Changing a minibinder against a TIGR02301 family protein

The target is a TIGR02301 family protein from Alphaproteobacteria.

Target sequence: MSGLPARAQSAAPGQETPAAPYDADLQRLAEVLGSLQYLRTVCGANEGQKWRSEMQALIDAEAPSGERRRQIVARYNRGYRGFEQTYRTCTPAADLAIRRYLEEGARIAREITARYAN

Starting binder sequence: QPEDDYSGYSLDEQLRIALGRLILSRRFGPEARSLTVAEVEYVYDKGYEIGSASEIAELIRRHRRARQ

Predicted complex (target, then binder):
């Protein structure tokens, strides 16, 4: 016997995607990707828009529209612009920040995947 | 992390793989949760840009069979 989908779970108009328990982590991850997009460019990685493209793929999968999407995009932009104003050249501090953000981004992504899979 | 060992990958690769696993798990569901590092790279090489979850799932199944 197959069950029928319940429509009682549908969100009202104006409620796009509901908040998720990992939204703070998603927002931080987006911020990390924005920071990496700027810092890697400053340090000559020649990657084009790699991190922006990764962020776009992530948000298209998680929050394709609505307020959640806008909040995540705002955090990405904050990460990018925050470093644009303070890191004008590639310094050892910028290299260290890149390493730290790569490590943090990977940790966050793994944590969301583990919790979401349960 | 099933069948995964990040220690042999650069930090760039570790983030890319973790992101790829996350993105793919959101896009086509439970099969992506158990992707190995090699499988994530294979999907990225062959094209999650194909545009449908069923095509990506079939690509993964074909890849797994070819390696058996």
């Amino acid at each position: 016997m197959s069950g029928l989908p319940a429509r009682a779970q549908s969100a009202a108009p104006g409620q796009e995607t509901p908040a998720a328990p990992y939204d703070a982590d998603l927002q931080r991850l987006a911020e990390v990707l924005g920071s990496l997009q700027y810092l890697r460019t400053v340090c000559g990685a020649n990657e084009g828009q790699k991190w922006r493209s990764e962020m776009q793929a992530l948000i298209d999968a998680e929050a394709p529209s609505g307020e959640r999407r806008r909040q995540i995009v705002a955090r990405y932009n904050r990460g990018y612009r925050g470093f644009e104003q303070t890191y004008r050249t590639c310094t050892p501090a910028a290299d260290l920040a890149i390493r730290r953000y790569l490590e943090e981004g990977a940790r966050i992504a793994r944590e969301i995947t583990a919790r979401y899979a349960n | 992390q099933p069948e995964d060992d990040y220690s042999g990958y650069s930090l760039d690769e570790q983030l890319r793989i973790a992101l790829g696993r996350l993105i793919l798990s959101r896009r086509f569901g439970p099969e992506a949760r158990s992707l190995t590092v090699a499988e994530v790279e294979y999907v990225y090489d062959k094209g999650y840009e194909i545009g449908s979850a069923s095509e990506i799932a079939e690509l993964i199944r074909r890849h797994r069979r070819a390696r058996q």

Every structure and every shift in binding described here is a prediction rather than a measurement.

Step 1. The starting binder is the first incumbent, meaning the best design so far. What happens when its first helix is changed from L to E at position 11?

Result: The change is predicted to be neutral and is not kept. Binder L11 rests against target R99, L102 and E103. Glutamate still touches R99 and L102 and forms a salt bridge with R99, but brings its negative charge near E103. Attraction and repulsion may offset each other, and new contacts from binder D12 to target K50 and W51 bring no evident advantage.

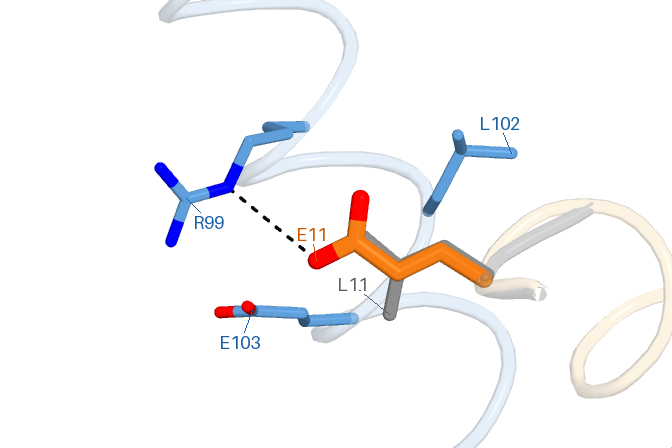
L to E at position 11, with the old side chain in gray, the new one in orange and target R99, L102 and E103 in blue. Only one of the repeated predictions is pictured each time, with dashes for its possible hydrogen bonds; the discussion ignores those that don't recur across predictions.

Step 2. What is the effect of Y to E at position 6, G to H at position 51 and S to E at position 54?

Result: The design stays level in the prediction, so the incumbent stands. Binder Y6, in a loop, lies against target R110, and glutamate replaces that packing with a salt bridge, perhaps an even trade. Binder positions 51 and 54 have no lasting contact with the target before or after.

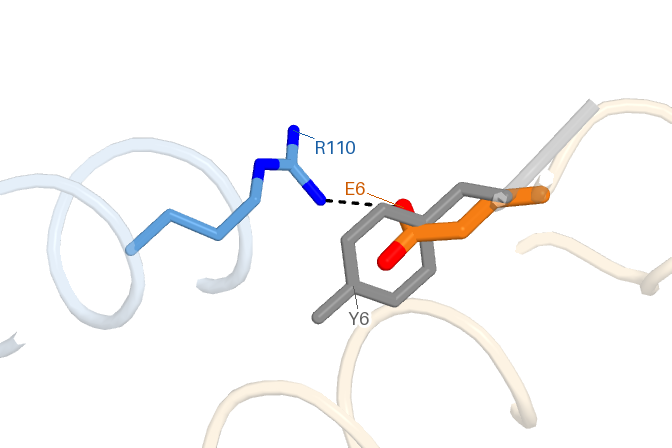
Y to E at position 6, shown with target R110.

Step 3. How does the binder fare with D to E at position 12 and R to K at position 26, both in the first helix?

Result: Predicted binding is about the same, and neither change is kept. Binder E12 retains the salt bridge to target R40 and reaches K50 and W51, though it remains near the like-charged E47. Binder K26 preserves the hydrogen bond to target Y22 and the salt bridge to E62. Elsewhere, binder R27 meets target A61 while binder A18 leaves target A106. Conserving the charges plausibly conserves the interactions that matter.

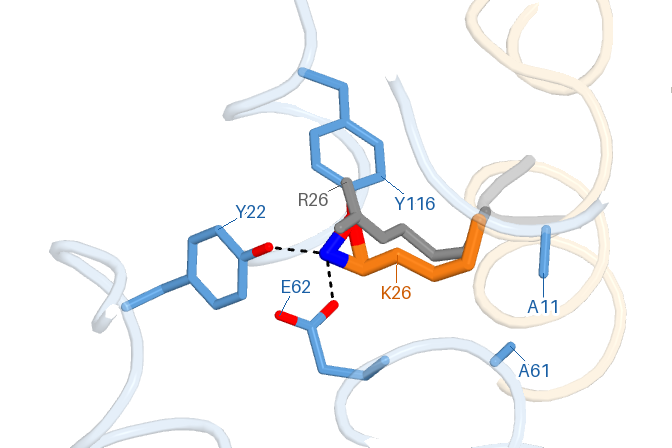
R to K at position 26, with target residues including Y22, A61 and E62.

Step 4. What follows from R to G at position 16 together with L to H at position 19?

Result: The pair is predicted to be deleterious and is discarded. Binder L19 reaches from the first helix to target L29, L33 and E54. Histidine hydrogen-bonds to the backbone of target E54 and touches L58, but loses L29 and L33, which probably suit a nonpolar partner better. Binder R16 only grazes target E54, yet glycine removes even that and may loosen the helix. Either change could be responsible.

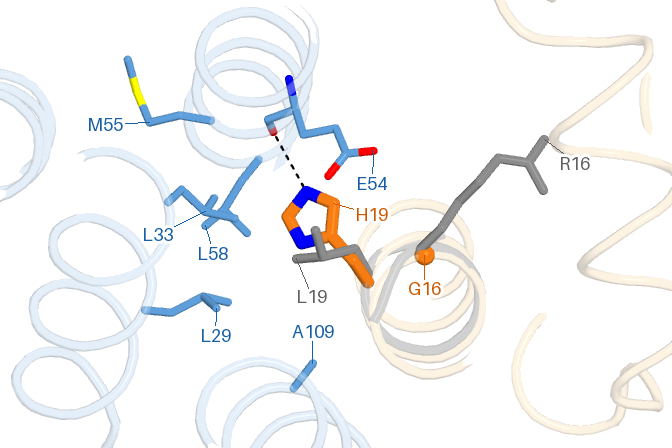
L to H at position 19 and R to G at position 16, with target residues including L29, L33, E54 and L58.

Step 5. What does Y to H at position 44, in the third helix, do?

Result: The modelled interface improves, and this design becomes the incumbent. Binder Y44 only brushes target E54, whereas the smaller histidine settles against it and forms a hydrogen bond. A well-placed donor for that carboxylate is the likely benefit. Binder D12 also gains a salt bridge to target K50 and contact with W51, although binder R16 now sits near the positive charge of K50.

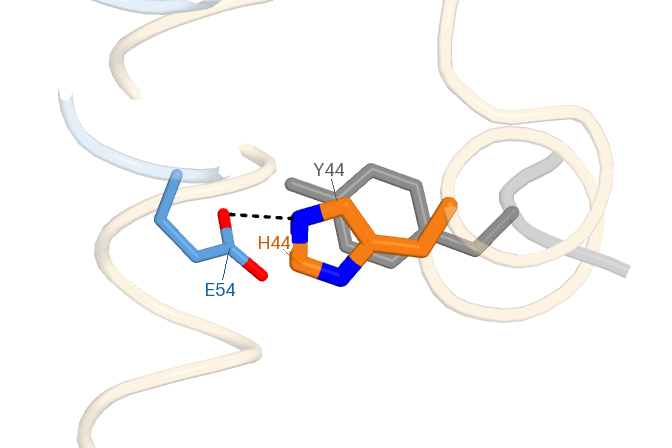
Y to H at position 44, shown with target E54.

Step 6. With binder H44 in place, what is the effect of R to F at position 26?

Result: The predicted effect is neutral, so arginine stays. Binder R26 forms a salt bridge with target E62 and hydrogen bonds with Y22 and the backbone of Y116. Phenylalanine instead lies against target Y22, L58, A61, E62 and I112, while binder L22 gains contact with target T113. Broader packing appears to compensate for the lost polar bonds.

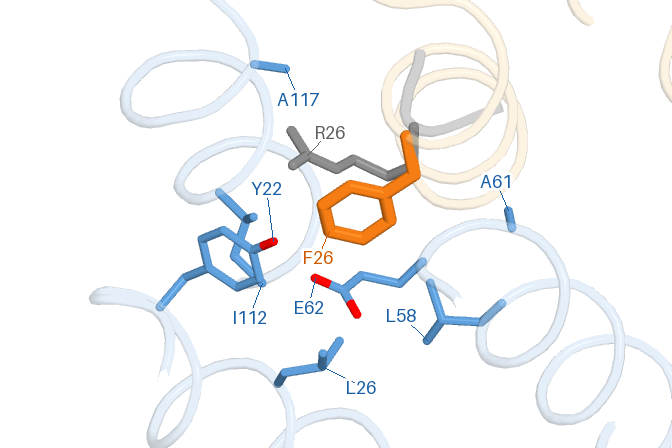
R to F at position 26, with target residues including Y22, L58, A61, E62 and I112.

Step 7. How does L to E at position 11 fare on this incumbent?

Result: It comes out neither ahead nor behind in the prediction and is not kept. Binder E11 holds on to target L102, gives up leucine's packing against R99 and E103, and sits near the negative charge of E103. No salt bridge compensates this time, which suggests that the lost packing contributes little.

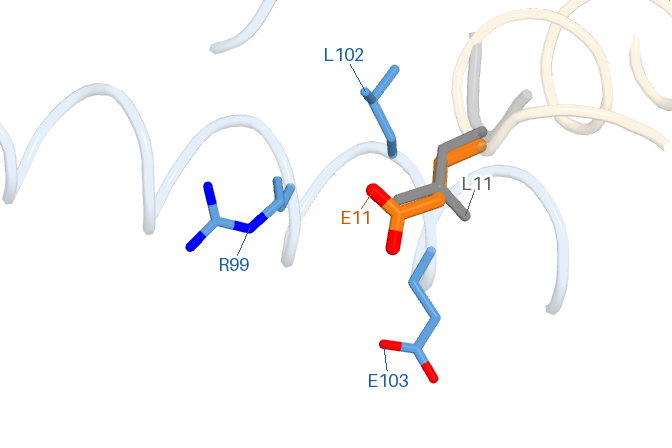
L to E at position 11, beside target R99, L102 and E103.

Step 8. What happens with P to L at position 30, R to W at position 33 and H to V at position 44?

Result: Together they are predicted to be neutral, and the incumbent stands. In the binder's second helix, L30 loses proline's contact with target N118. Binder W33 keeps target T113 and gains A114, but lacks arginine's hydrogen bond to the A117 backbone. Binder V44 cannot hydrogen-bond to target E54 and hardly reaches it. Given step 5, a penalty might be expected there; other differences may offset it, but the contacts do not settle how.

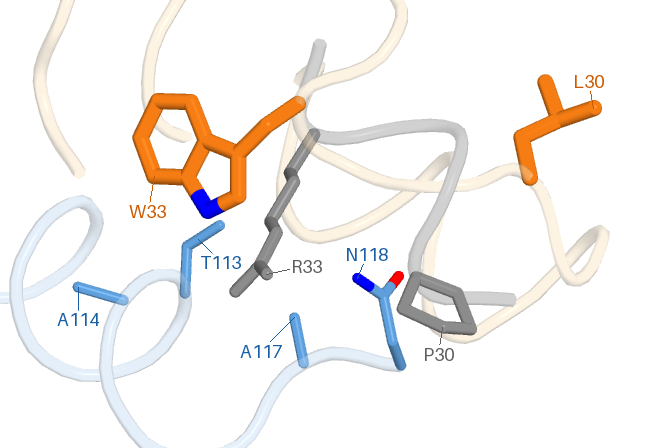
R to W at position 33 and P to L at position 30, with target T113, A114, A117 and N118.

Step 9. What comes of Y to P at position 6 with S to E at position 54?

Result: Expected binding is essentially unchanged, and both changes are dropped. Proline gives up the contact between binder Y6 and target R110, while binder position 54, in the fourth helix, still has no stable partner on the target. The loop contact seems dispensable in this setting.

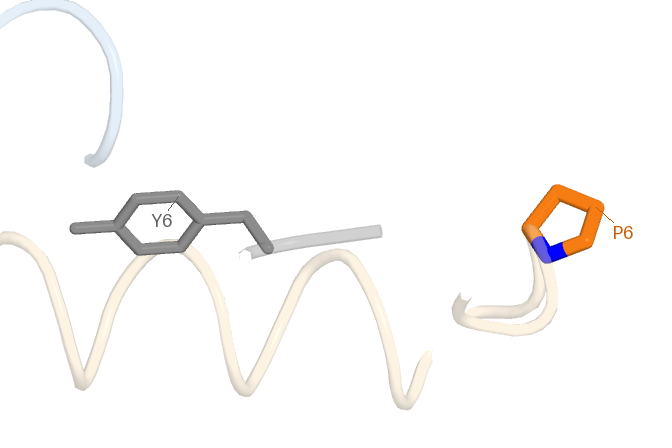
Y to P at position 6, with the old binder superimposed on the new pose.

Step 10. How does the design respond to R to Y at position 16 and S to V at position 25, both in the first helix?

Result: It is expected to be a stronger binder, and both changes pass into the incumbent. Binder R16 has a salt bridge to target E54 and touches W51, but lies against the like-charged K50. Tyrosine packs along K50 and E54 without that repulsion. Binder V25 rests on target A117, which serine only skims. Meanwhile, binder L19 gains target W51, and binder D12 loses its bridge to target K50 but adds packing against R40 and L102. Charge relief and better nonpolar contact may both help, though their shares cannot be separated.

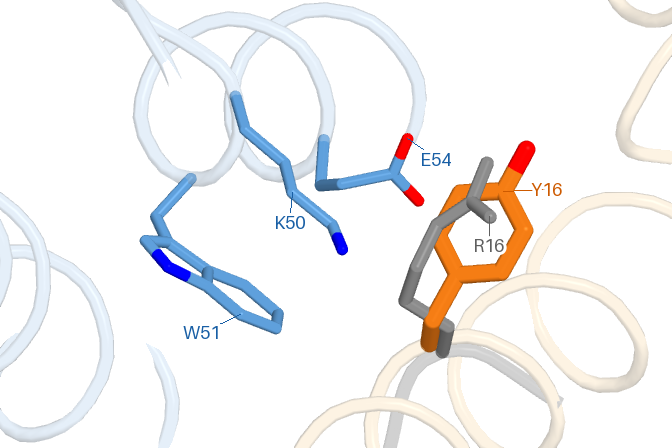
R to Y at position 16, shown with target K50, W51 and E54.

Step 11. What does L to E at position 11 do alongside R to E at position 62?

Result: The modelled interface neither improves nor deteriorates, so the incumbent remains. Binder E11 forms a salt bridge with target R99 and keeps L102 while losing contact with E103, apparently a balanced exchange. Binder position 62, in the fourth helix, makes no persistent target contact with either side chain.

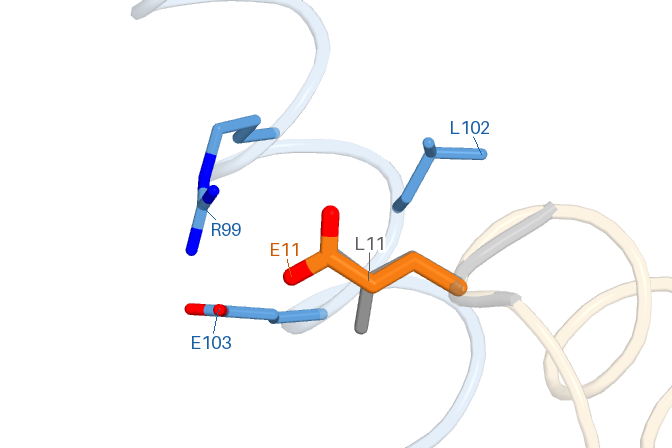
L to E at position 11, with target R99, L102 and E103 nearby.

Step 12. And if L to E at position 11 is paired with E to F at position 31?

Result: This pair is also predicted to be neutral and is set aside. Binder E11 again bridges to target R99 and touches L102, in place of leucine's wider packing. Binder position 31, in the second helix, does not engage the target before or after, so the ring seems to add no useful surface.

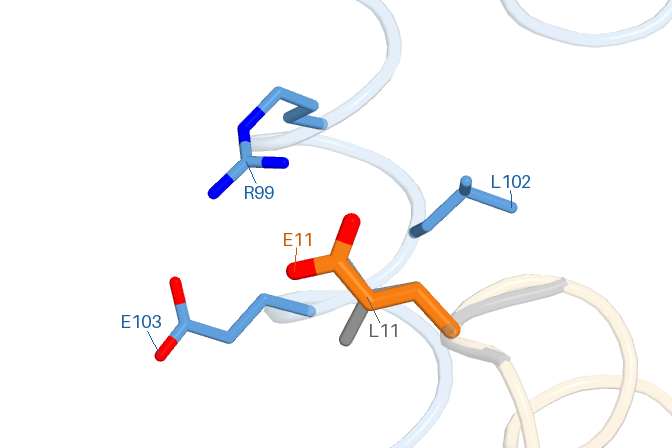
L to E at position 11, shown against target R99, L102 and E103.

Step 13. What is the effect of D to E at position 12 alone?

Result: The prediction is a tie, and aspartate stays. The longer side chain keeps the salt bridge to target R40 and the contact with L102. It escapes the like charge of target E47 but loses W51, and binder A18 loses target A106. As in step 3, either acid seems an adequate partner for R40.

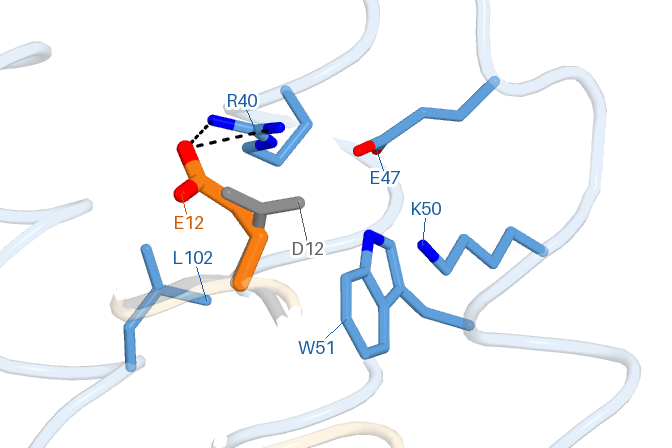
D to E at position 12, among target R40, E47, K50, W51 and L102.

Step 14. What happens with L to E at position 11, I to V at position 56 and H to Y at position 63?

Result: The design comes out ahead in the prediction, and all three changes are carried forward. The contacts do not explain why. Binder E11 keeps only target L102 from leucine's packing and lies near the like-charged E103, while binder positions 56 and 63, in the fourth helix, have no stable target contact before or after. Since earlier designs with E11 show no predicted gain, an indirect effect of the fourth helix on the fold is plausible but unproven.

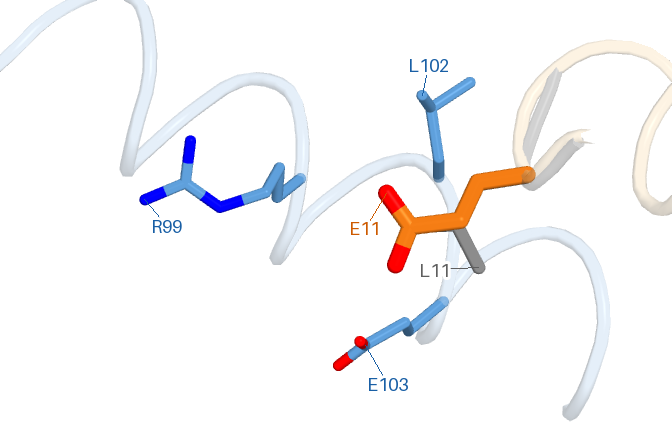
L to E at position 11, next to target R99, L102 and E103.

Step 15. What does A to R at position 66, also in the fourth helix, do?

Result: The predicted effect is negligible, and alanine is retained. Neither side chain holds a contact with the target, so the added positive charge presumably has nothing to offer the interface.

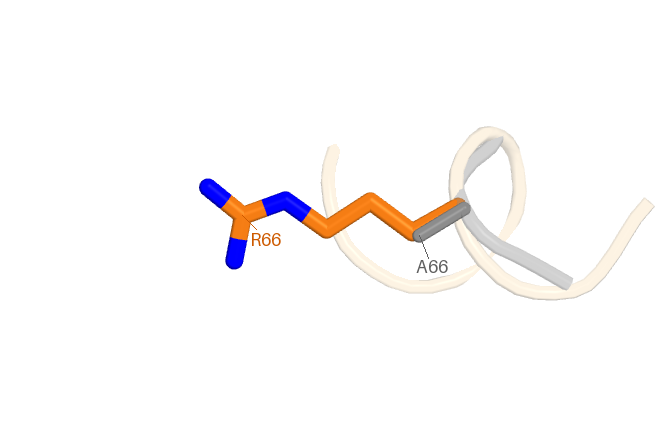
A close view of A to R at position 66.

Step 16. How does the binder fare with L to D at position 15 and Y to H at position 48?

Result: It is expected to be a much weaker binder, and the incumbent stands. Binder L15, in the first helix, nestles among target W51, L102, G105 and A106. Aspartate gains a salt bridge to target R110 but loses W51 and G105. Binder Y6, E11 and D12 lose packing against target R110, L102 and R40 respectively, although binder Y16 finds new contacts. Placing a charge in a nonpolar site is the likely cause. Binder position 48, in a loop, has no lasting target contact, but its part cannot be excluded.

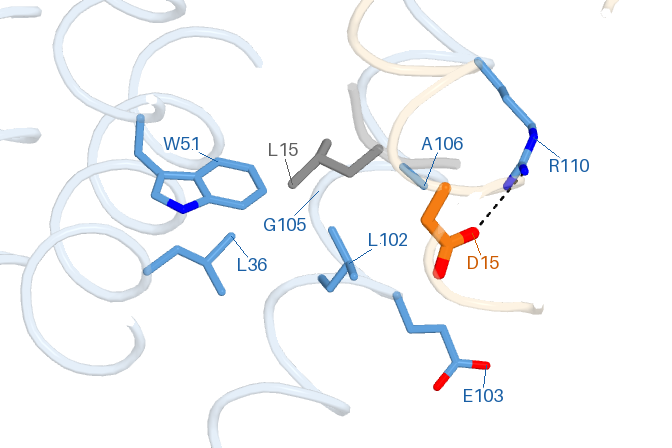
L to D at position 15, with target residues including W51, L102, G105, A106 and R110.

The best design overall is the one from step 14. It carries L to E at position 11, R to Y at position 16, S to V at position 25, Y to H at position 44, I to V at position 56 and H to Y at position 63. It comes out far ahead of the starting binder in the prediction, with a confidently modelled interface.

Final binder sequence: QPEDDYSGYSEDEQLYIALGRLILVRRFGPEARSLTVAEVEYVHDKGYEIGSASEVAELIRRYRRARQ

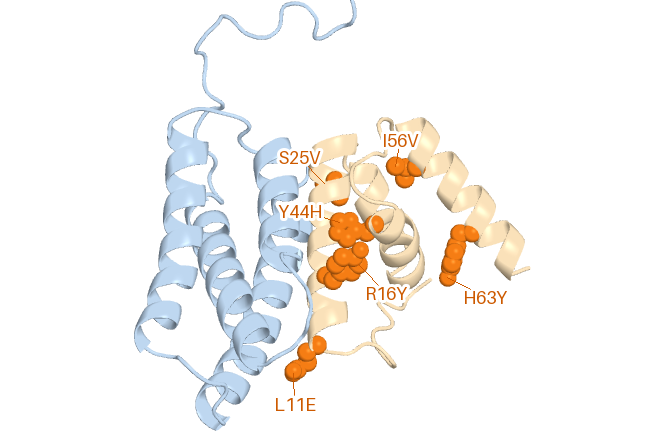
The whole final complex, with the target in pale blue, the binder in pale orange and the side chains that differ from the start as orange spheres.

The predictions favor a binder whose first helix presents a nonpolar face: L15 against target W51, L102, G105 and A106; L19 against target L29, L33 and W51; and L22 and I23, which no step varies, around target L58. Beside that face, they favor histidine at binder position 44 to hydrogen-bond with target E54 and, as a pair, tyrosine at 16 along target K50 and E54 and valine at 25 against target A117.

Other binder positions allow more choice. Either acid at 12 pairs with target R40, position 26 accepts a positive or an aromatic side chain near target Y22 and E62, and position 11 takes leucine or glutamate. Extra salt bridges from positions 6 and 11 bring no clear predicted gain. What the predictions suggest avoiding, though only from paired changes, is a charged or polar replacement for L15 or L19, and glycine within the helix that carries them.